The target is a secreted protein, with this sequence: MTRALFVGGVVDNSEMDLDDMPPPMHYPANTGAGRPRYRLHQIGERADGSVAYAVYGAPELADEEIQRVAEERGYARRFCASPEVPR

The starting nanobody (VHH) sequence is: QWQLVESGGGLVQAGGSLRLSCTASGRIDSSYDFGWYRQTAGNEREWVAYIFGDDGITYADSVKGRFTISRDNAKNTVYLQMNSLKPEDTAVYYCAAWDDDDDSSTDDLENDSWGQGTPVTVSS

Predicted complex (target, then binder):
Amino acid sequence: MTRALFVGGVVDNSEMDLDDMPPPMHYPANTGAGRPRYRLHQIGERADGSVAYAVYGAPELADEEIQRVAEERGYARRFCASPEVPR
Amino acid sequence: QWQLVESGGGLVQAGGSLRLSCTASGRIDSSYDFGWYRQTAGNEREWVAYIFGDDGITYADSVKGRFTISRDNAKNTVYLQMNSLKPEDTAVYYCAAWDDDDDSSTDDLENDSWGQGTPVTVSS
Repeated sequence: MTRALFVGGVVDNSEMDLDDMPPPMHYPANTGAGRPRYRLHQIGERADGSVAYAVYGAPELADEEIQRVAEERGYARRFCASPEVPR
Repeated sequence: QWQLVESGGGLVQAGGSLRLSCTASGRIDSSYDFGWYRQTAGNEREWVAYIFGDDGITYADSVKGRFTISRDNAKNTVYLQMNSLKPEDTAVYYCAAWDDDDDSSTDDLENDSWGQGTPVTVSS
């Protein structure tokens, strides 16, 4: 079970379970011609290589800001996982 | 022009339940996200629950486990089931919609298209 974690935007600091693997590069994944509301910034991998969480950032936020917020919120520690660049 | 009309509010005792409805005047589909917000006097509107076009759902921490958002596209309606209500849930509840199609739609459903809302009062 992979947990989506949102940084910025309308649903900042919220969470939800993802059904699909691997985590989509944008969320929602299927917006037709519309702009993605969130983009995948990082994943949290457990020691066994499985994905515990995926951090989705609002498109207007810089990567550095998303990283800073994810660290402040303690996602890696909470999920016992290490942040990695998404594939 | 697209309109959203909220209903279902009222007076309820703490521990009670209410179901709010938000009915759209036009057809809704997977390109629209919806949210419920609430506002008390003298405060900014507070996000409560959000449903993405693909039916992904997330909640504000203050309502998790008590409130459930859902939608019925055939009825053009979004619902908020509110259980285990507390006096601090007293507010006017608003729904809003977002259309993320940016290729020049003039019928964008933005959160500045608020109706009058539906008042909810939870007595202790």

All structures and rankings here are computed, and none rests on a measurement of binding.

## Design 1: Asp100→Glu

Binder Asp100 (numbered sequentially along the chain) lies in CDR3 and has no assignable contacts, because the starting nanobody cannot be placed reliably on the target. The longer acid scores below the start and is also unplaced. The start remains the template, the best design so far, on which the next edit is made.

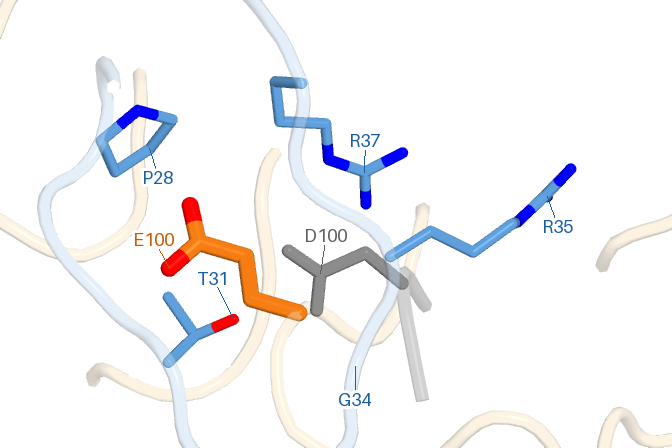
Asp100→Glu, with the old side chain in gray, the new in orange, and target Pro28, Thr31, Gly34, Arg35 and Arg37 in blue. Here and below, any dashes link polar atoms that lie close in one sampled model; the text counts only contacts that most of the models share.

## Design 2: Tyr50→Asp

An acid replaces CDR2 Tyr50, whose partners are likewise undefined. The design is a poorer predicted binder, and with its placement still uncertain, contacts cannot explain why.

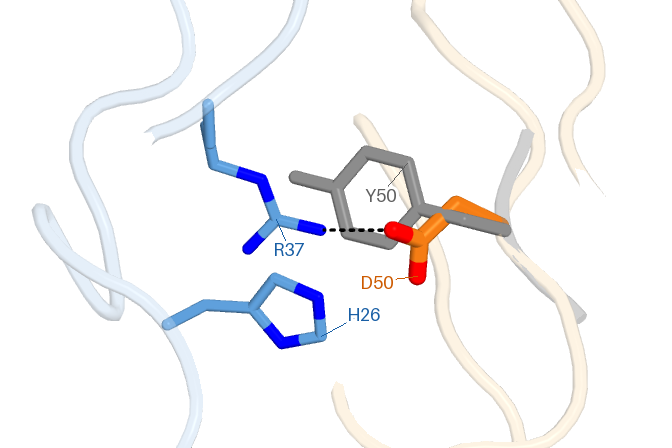
Tyr50→Asp, with the old binder overlaid on the new pose, and target His26 and Arg37.

## Design 3: Asp54→Tyr

CDR2 Asp54, also without defined contacts, becomes aromatic. This comes out behind in the prediction, and no dependable binding mode emerges.

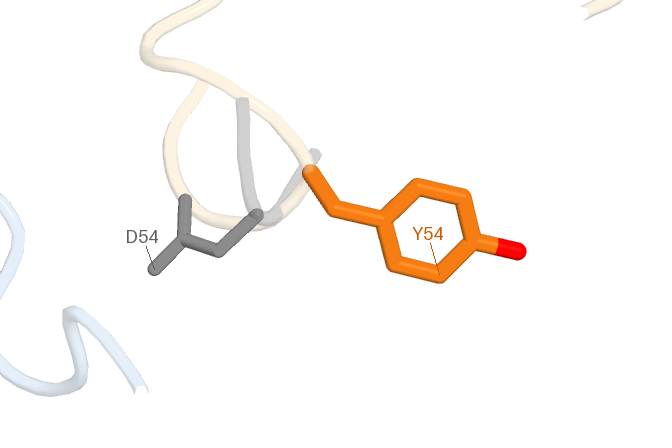
Asp54→Tyr, with the old binder overlaid on the new pose and no target residue close enough to draw.

## Design 4: Tyr59→Arg

A positive charge replaces CDR2 Tyr59, whose contacts are unknown. The design scores level with the template and remains unplaced, so the edit is not kept.

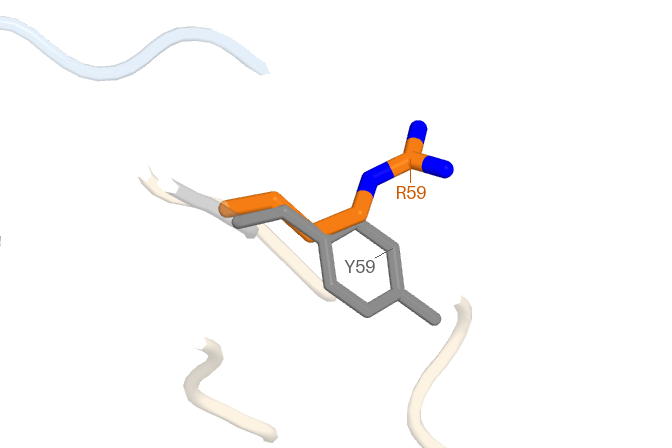
Tyr59→Arg, with no target residue within drawing range.

## Design 5: Asp100→Tyr

CDR3 Asp100, still without assigned partners, becomes tyrosine. The design scores above the template and replaces it. The nanobody now has a well-defined pose: Tyr100 rests against target Pro28, Thr31 and Arg37, and its backbone hydrogen-bonds to that of target Arg35. The ring probably supplies a broad packing surface that neither acid offers.

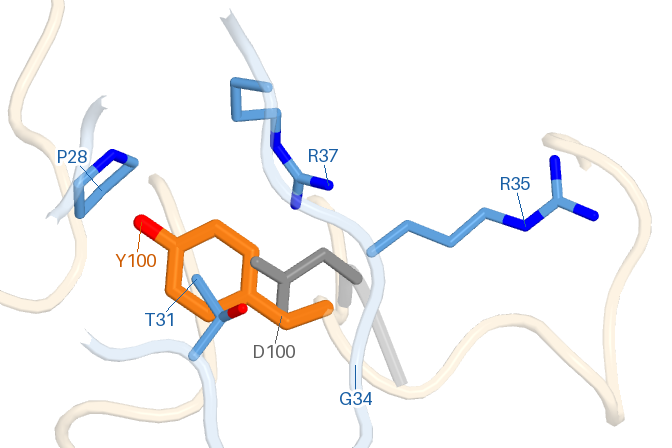
Asp100→Tyr, with target Pro28, Thr31, Gly34, Arg35 and Arg37.

## Design 6: Thr58→Asn

Asparagine replaces CDR2 Thr58, which contacts target Val11 and Ser14 and hydrogen-bonds to Ser14 and the Glu15 backbone. The result is inferior by the score, and the pose becomes uncertain. Threonine's paired methyl and hydroxyl likely fit this target strand better than an amide does.

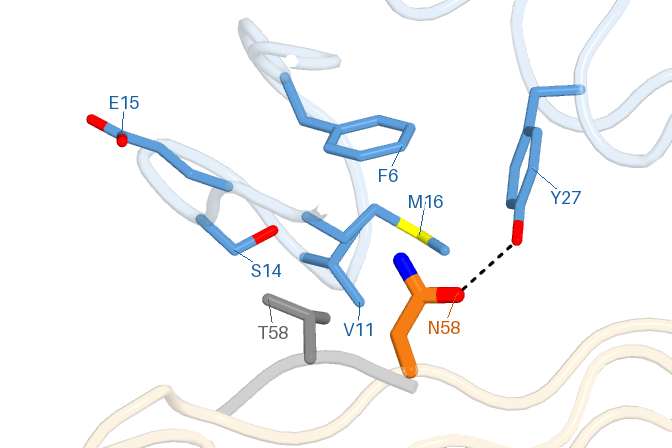
Thr58→Asn, with target residues including Val11, Ser14 and Glu15.

## Design 7: Ile57→Ala

CDR2 Ile57, which only grazes target Met16, is shortened to alanine. This is a better predicted binder and becomes the template. Ala57 makes similarly marginal contact, while binder Trp98 loses a backbone hydrogen bond to target Arg37, so the contacts do not explain the gain.

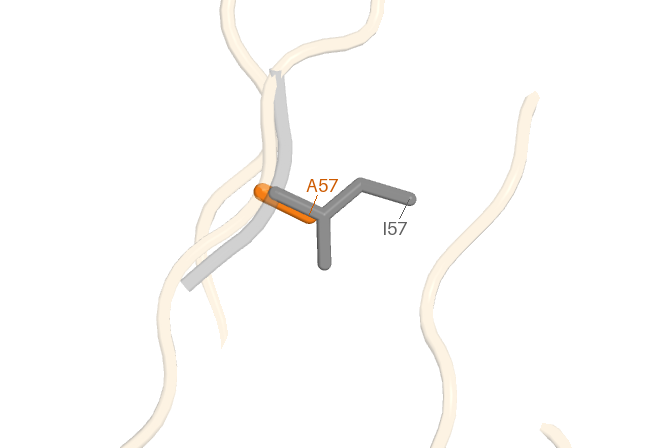
Ile57→Ala, with no target residue near enough to show.

## Design 8: Phe52→Tyr

A hydroxyl is added to CDR2 Phe52, which nestles among target Phe6, Tyr27, Pro28, Arg37 and Tyr38. The design scores far below the template and can no longer be placed reliably. This largely aromatic pocket may have neither room nor a hydrogen-bond partner for the hydroxyl.

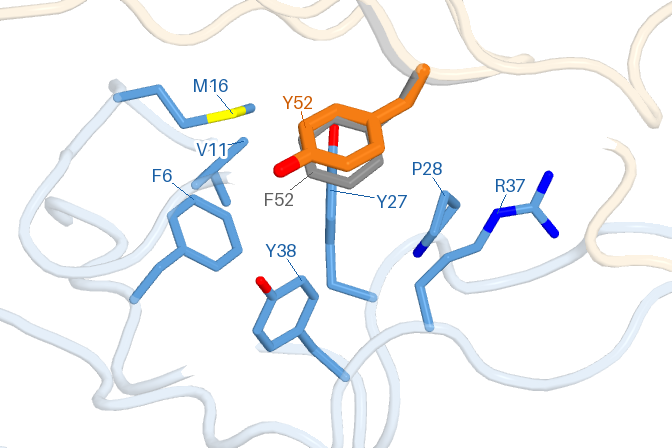
Phe52→Tyr overlaid on the template's pose, with target residues including Phe6, Tyr27, Pro28, Arg37 and Tyr38.

## Design 9: Asp33→Tyr

Tyrosine replaces CDR1 Asp33, which forms a salt bridge with target Arg37. In the prediction this comes out far behind, with no trustworthy pose. A neutral ring cannot supply the charge pair, which probably helps anchor the nanobody.

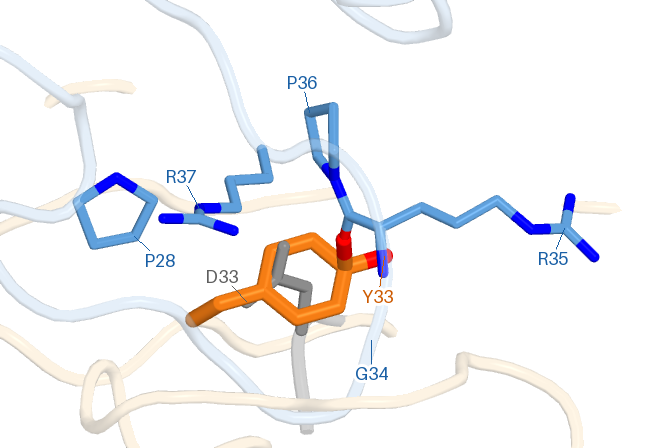
Asp33→Tyr, with target Pro28, Gly34, Arg35, Pro36 and Arg37.

## Design 10: Tyr100→Glu

Glutamate replaces CDR3 Tyr100, which in the current template lies against target Arg37 and shares a backbone hydrogen bond with Arg35. A poorer predicted binder results. Glu100 keeps the backbone bond but loses the packing, suggesting that a ring is worth more here than a charge complementary to the arginines.

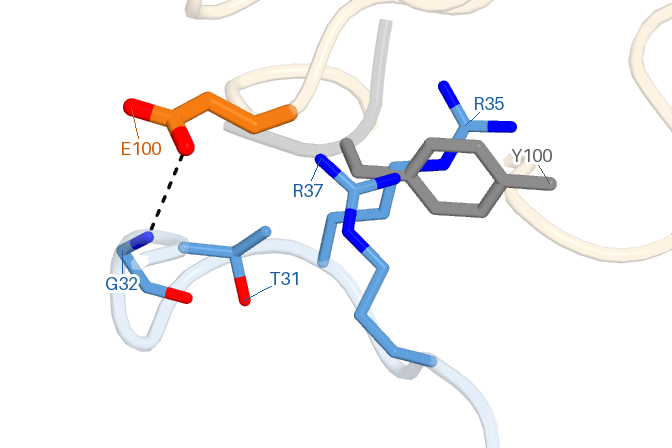
Tyr100→Glu, with target Thr31, Gly32, Arg35 and Arg37.

## Design 11: Tyr100→Lys

The same Tyr100, in contact with target Arg35 and Arg37, becomes lysine. By the score this is far inferior, and the binding mode is no longer defined. Lysine likely compounds the loss of the ring with repulsion from the two arginines.

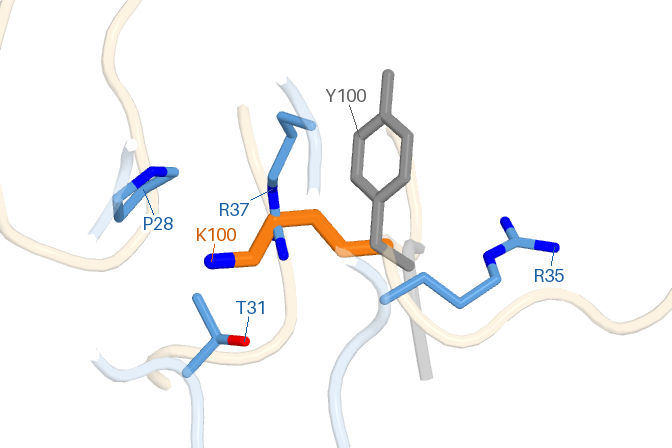
Tyr100→Lys overlaid on the template's pose, with target Pro28, Thr31, Arg35 and Arg37.

## Design 12: Asp54→Glu

CDR2 Asp54, which hydrogen-bonds to target Tyr27 and touches Pro28, gains one methylene. The score is essentially unchanged, and the template stands. Glu54 has no persistent target contact, but binder Asp55 takes over Pro28, the Gly56 backbone bonds to Tyr27, and Phe52 reaches target Val11. These neighbours appear to compensate.

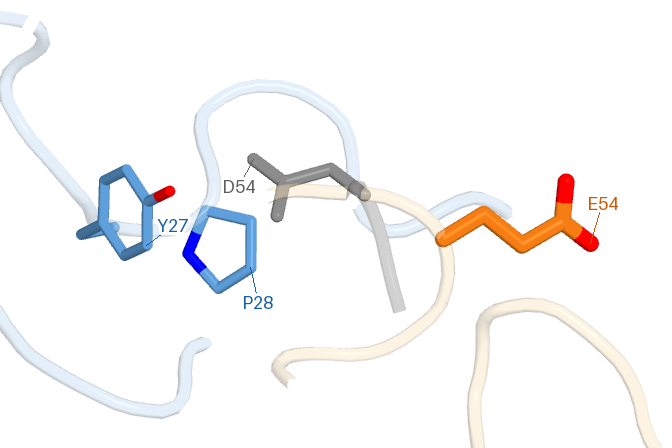
Asp54→Glu, with target Tyr27 and Pro28.

## Design 13: Asp33→Glu

CDR1 Asp33, the salt-bridge partner of target Arg37, is lengthened with its charge intact. The design is a much poorer predicted binder and lacks a reliable pose. Together with the tyrosine variant, this suggests that the site needs aspartate's short reach as well as its charge.

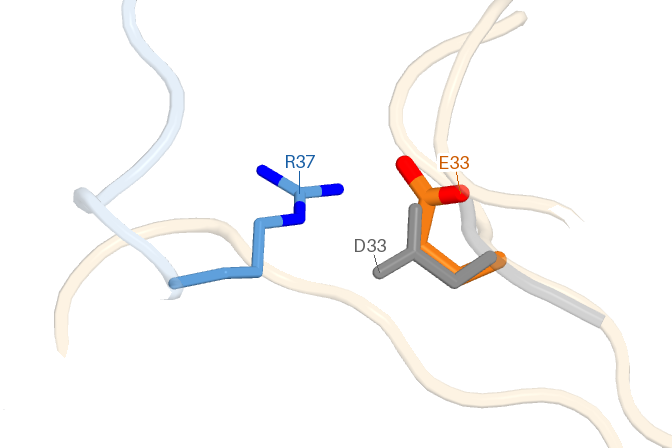
Asp33→Glu overlaid on the template's pose, with target Arg37.

## Design 14: Asn111→Pro

Proline replaces CDR3 Asn111, which makes no lasting contact with the target. The design scores far above the template and takes its place. Pro111 has no stable contact either, but binder Asp108 gains a salt bridge with target Arg35, and binder Leu109 now meets target Gly9. Proline restricts the backbone and may hold CDR3 in a shape that presents these residues.

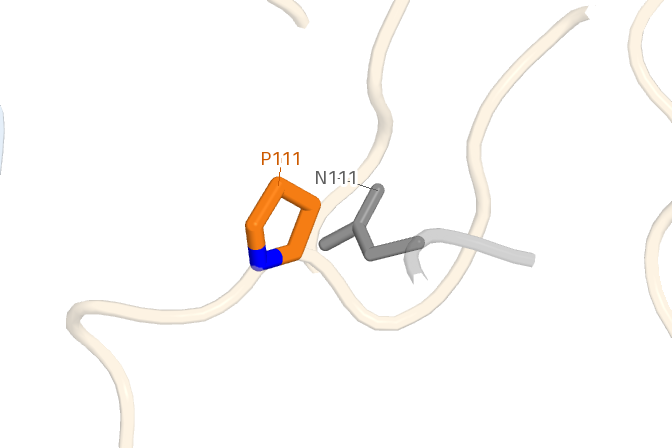
Asn111→Pro, with the old binder overlaid on the new pose and no target residue within drawing range.

## Design 15: Tyr100→Asp

CDR3 Tyr100, now lying against target Arg35 and Arg37 and backbone-bonded to Arg35, reverts to aspartate. The reversion comes out behind in the prediction. Asp100 only brushes target Ala33, Gly34 and Arg35. Binder Ser30 loses its backbone bond to target Arg37, binder Phe52 leaves target Tyr38, and binder Asp54 shifts its packing from target Pro28 to Tyr27. The ring therefore seems to help seat the other loops too.

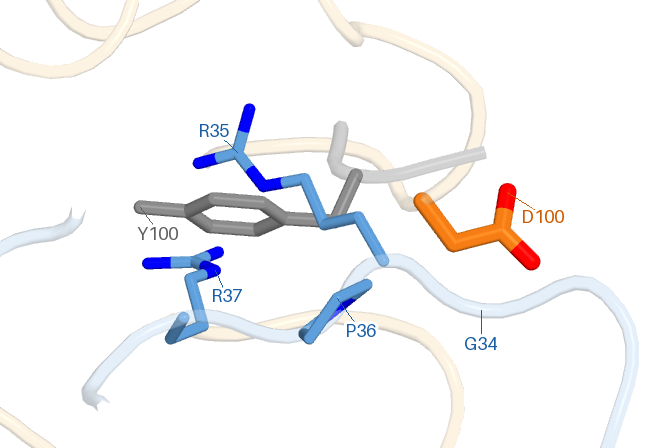
Tyr100→Asp, with target Gly34, Arg35, Pro36 and Arg37.

## Design 16: Gly53→Tyr

CDR2 Gly53, in faint contact with target Arg37, acquires an aromatic side chain. This design scores below the template. Tyr53 lies against target Pro28 and Thr31 and hydrogen-bonds to the Ala29 backbone, while binder Asp112 gains a salt bridge with target Arg35. However, binder Ser30 and Asp33 lose their bonds to target Arg37, and Phe52 loses target Tyr38. The added bulk probably disrupts more valuable interactions than it creates.

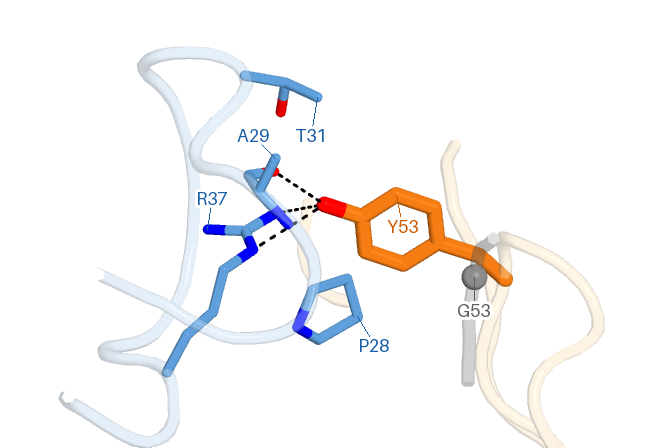
Gly53→Tyr, with target Pro28, Ala29, Thr31 and Arg37.

## Design 17: Tyr32→Glu

An acid replaces CDR1 Tyr32, which lightly touches target Arg37. The variant is inferior by the score. Glu32 remains peripheral and forms no salt bridge, while binder Asp54 loses target Tyr27 and Pro28, and the Gly56 backbone bonds to Tyr27 instead. The effect may be indirect, through loop shape.

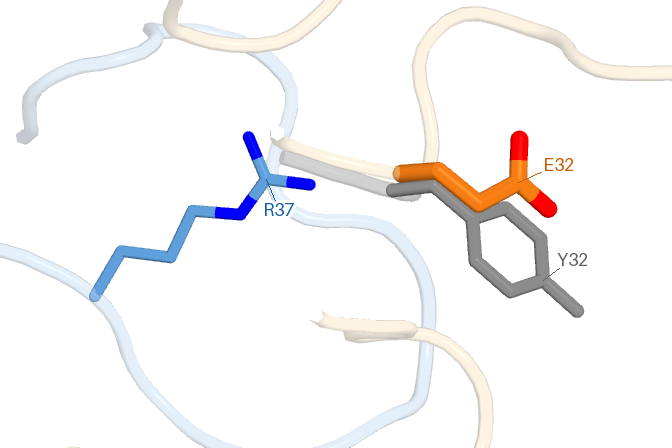
Tyr32→Glu, with target Arg37.

## Design 18: Ala57→Trp

CDR2 Ala57, just within reach of target Met16, becomes tryptophan. The prediction puts this design behind the template. Trp57 still only grazes Met16. Binder Asp54 loses target Tyr27 and Pro28, binder Asp55 and Gly56 bond to Tyr27, and Phe52 gains target Val11. Since isoleucine also trails alanine, bulk here may perturb CDR2 without adding useful contact of its own.

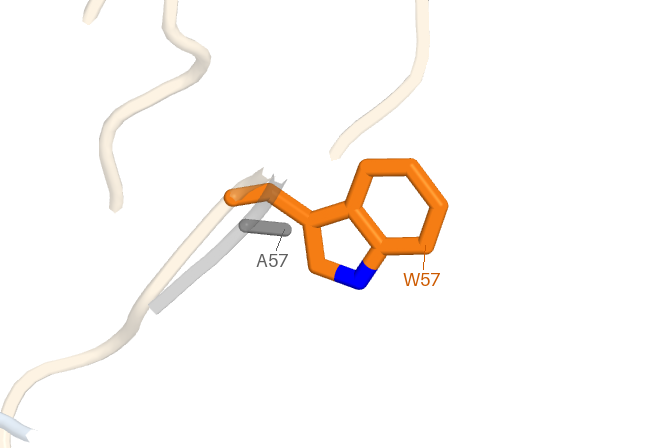
Ala57→Trp, with no target residue close enough to draw.

## Final design and target preferences

Design 14 ranks highest. It carries Ile57→Ala/Asp100→Tyr/Asn111→Pro, scores far above the start and has a confidently modelled interface.

Its sequence is: QWQLVESGGGLVQAGGSLRLSCTASGRIDSSYDFGWYRQTAGNEREWVAYIFGDDGATYADSVKGRFTISRDNAKNTVYLQMNSLKPEDTAVYYCAAWDYDDDSSTDDLEPDSWGQGTPVTVSS

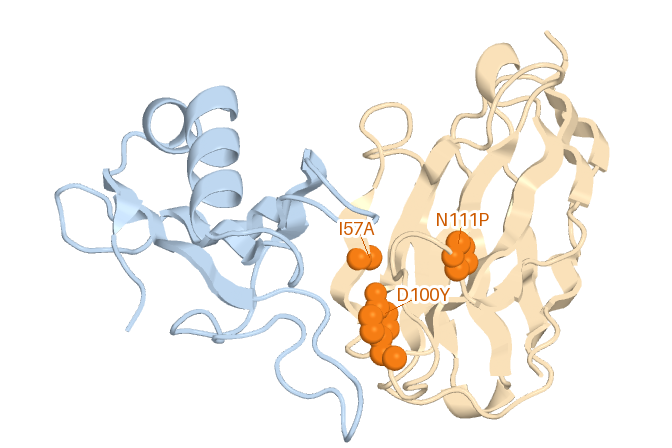
The final complex, with the target in pale blue, the binder in pale orange and side chains that differ from the start as orange spheres.

The predictions favor a binder that engages the target's Arg35–Arg37 loop with both charge and packing. Binder Asp33 pairs with Arg37, Asp108 pairs with Arg35, and the aromatic Tyr100 lies against both. Negative charge alone is not enough: glutamate at binder position 32 or 33 and either acid at 100 score lower, and lysine at 100 scores far lower.

On the adjoining surface, the models favor phenylalanine at binder position 52, in the pocket around target Phe6, Tyr27 and Tyr38, and threonine at 58, against the strand bearing target Ser14 and Glu15. Binder Trp47, Tyr50, Trp98 and Leu109 cover the nonpolar target stretch from Gly9 to Val11, although only Tyr50 is probed here, and it outranks aspartate.

At the margins, the predictions favor small residues at binder positions 53 and 57 and proline at 111, while position 54 accepts either acid. They disfavor a hydroxyl on the ring at 52, and added bulk that wins new contacts at the expense of those to target Arg37.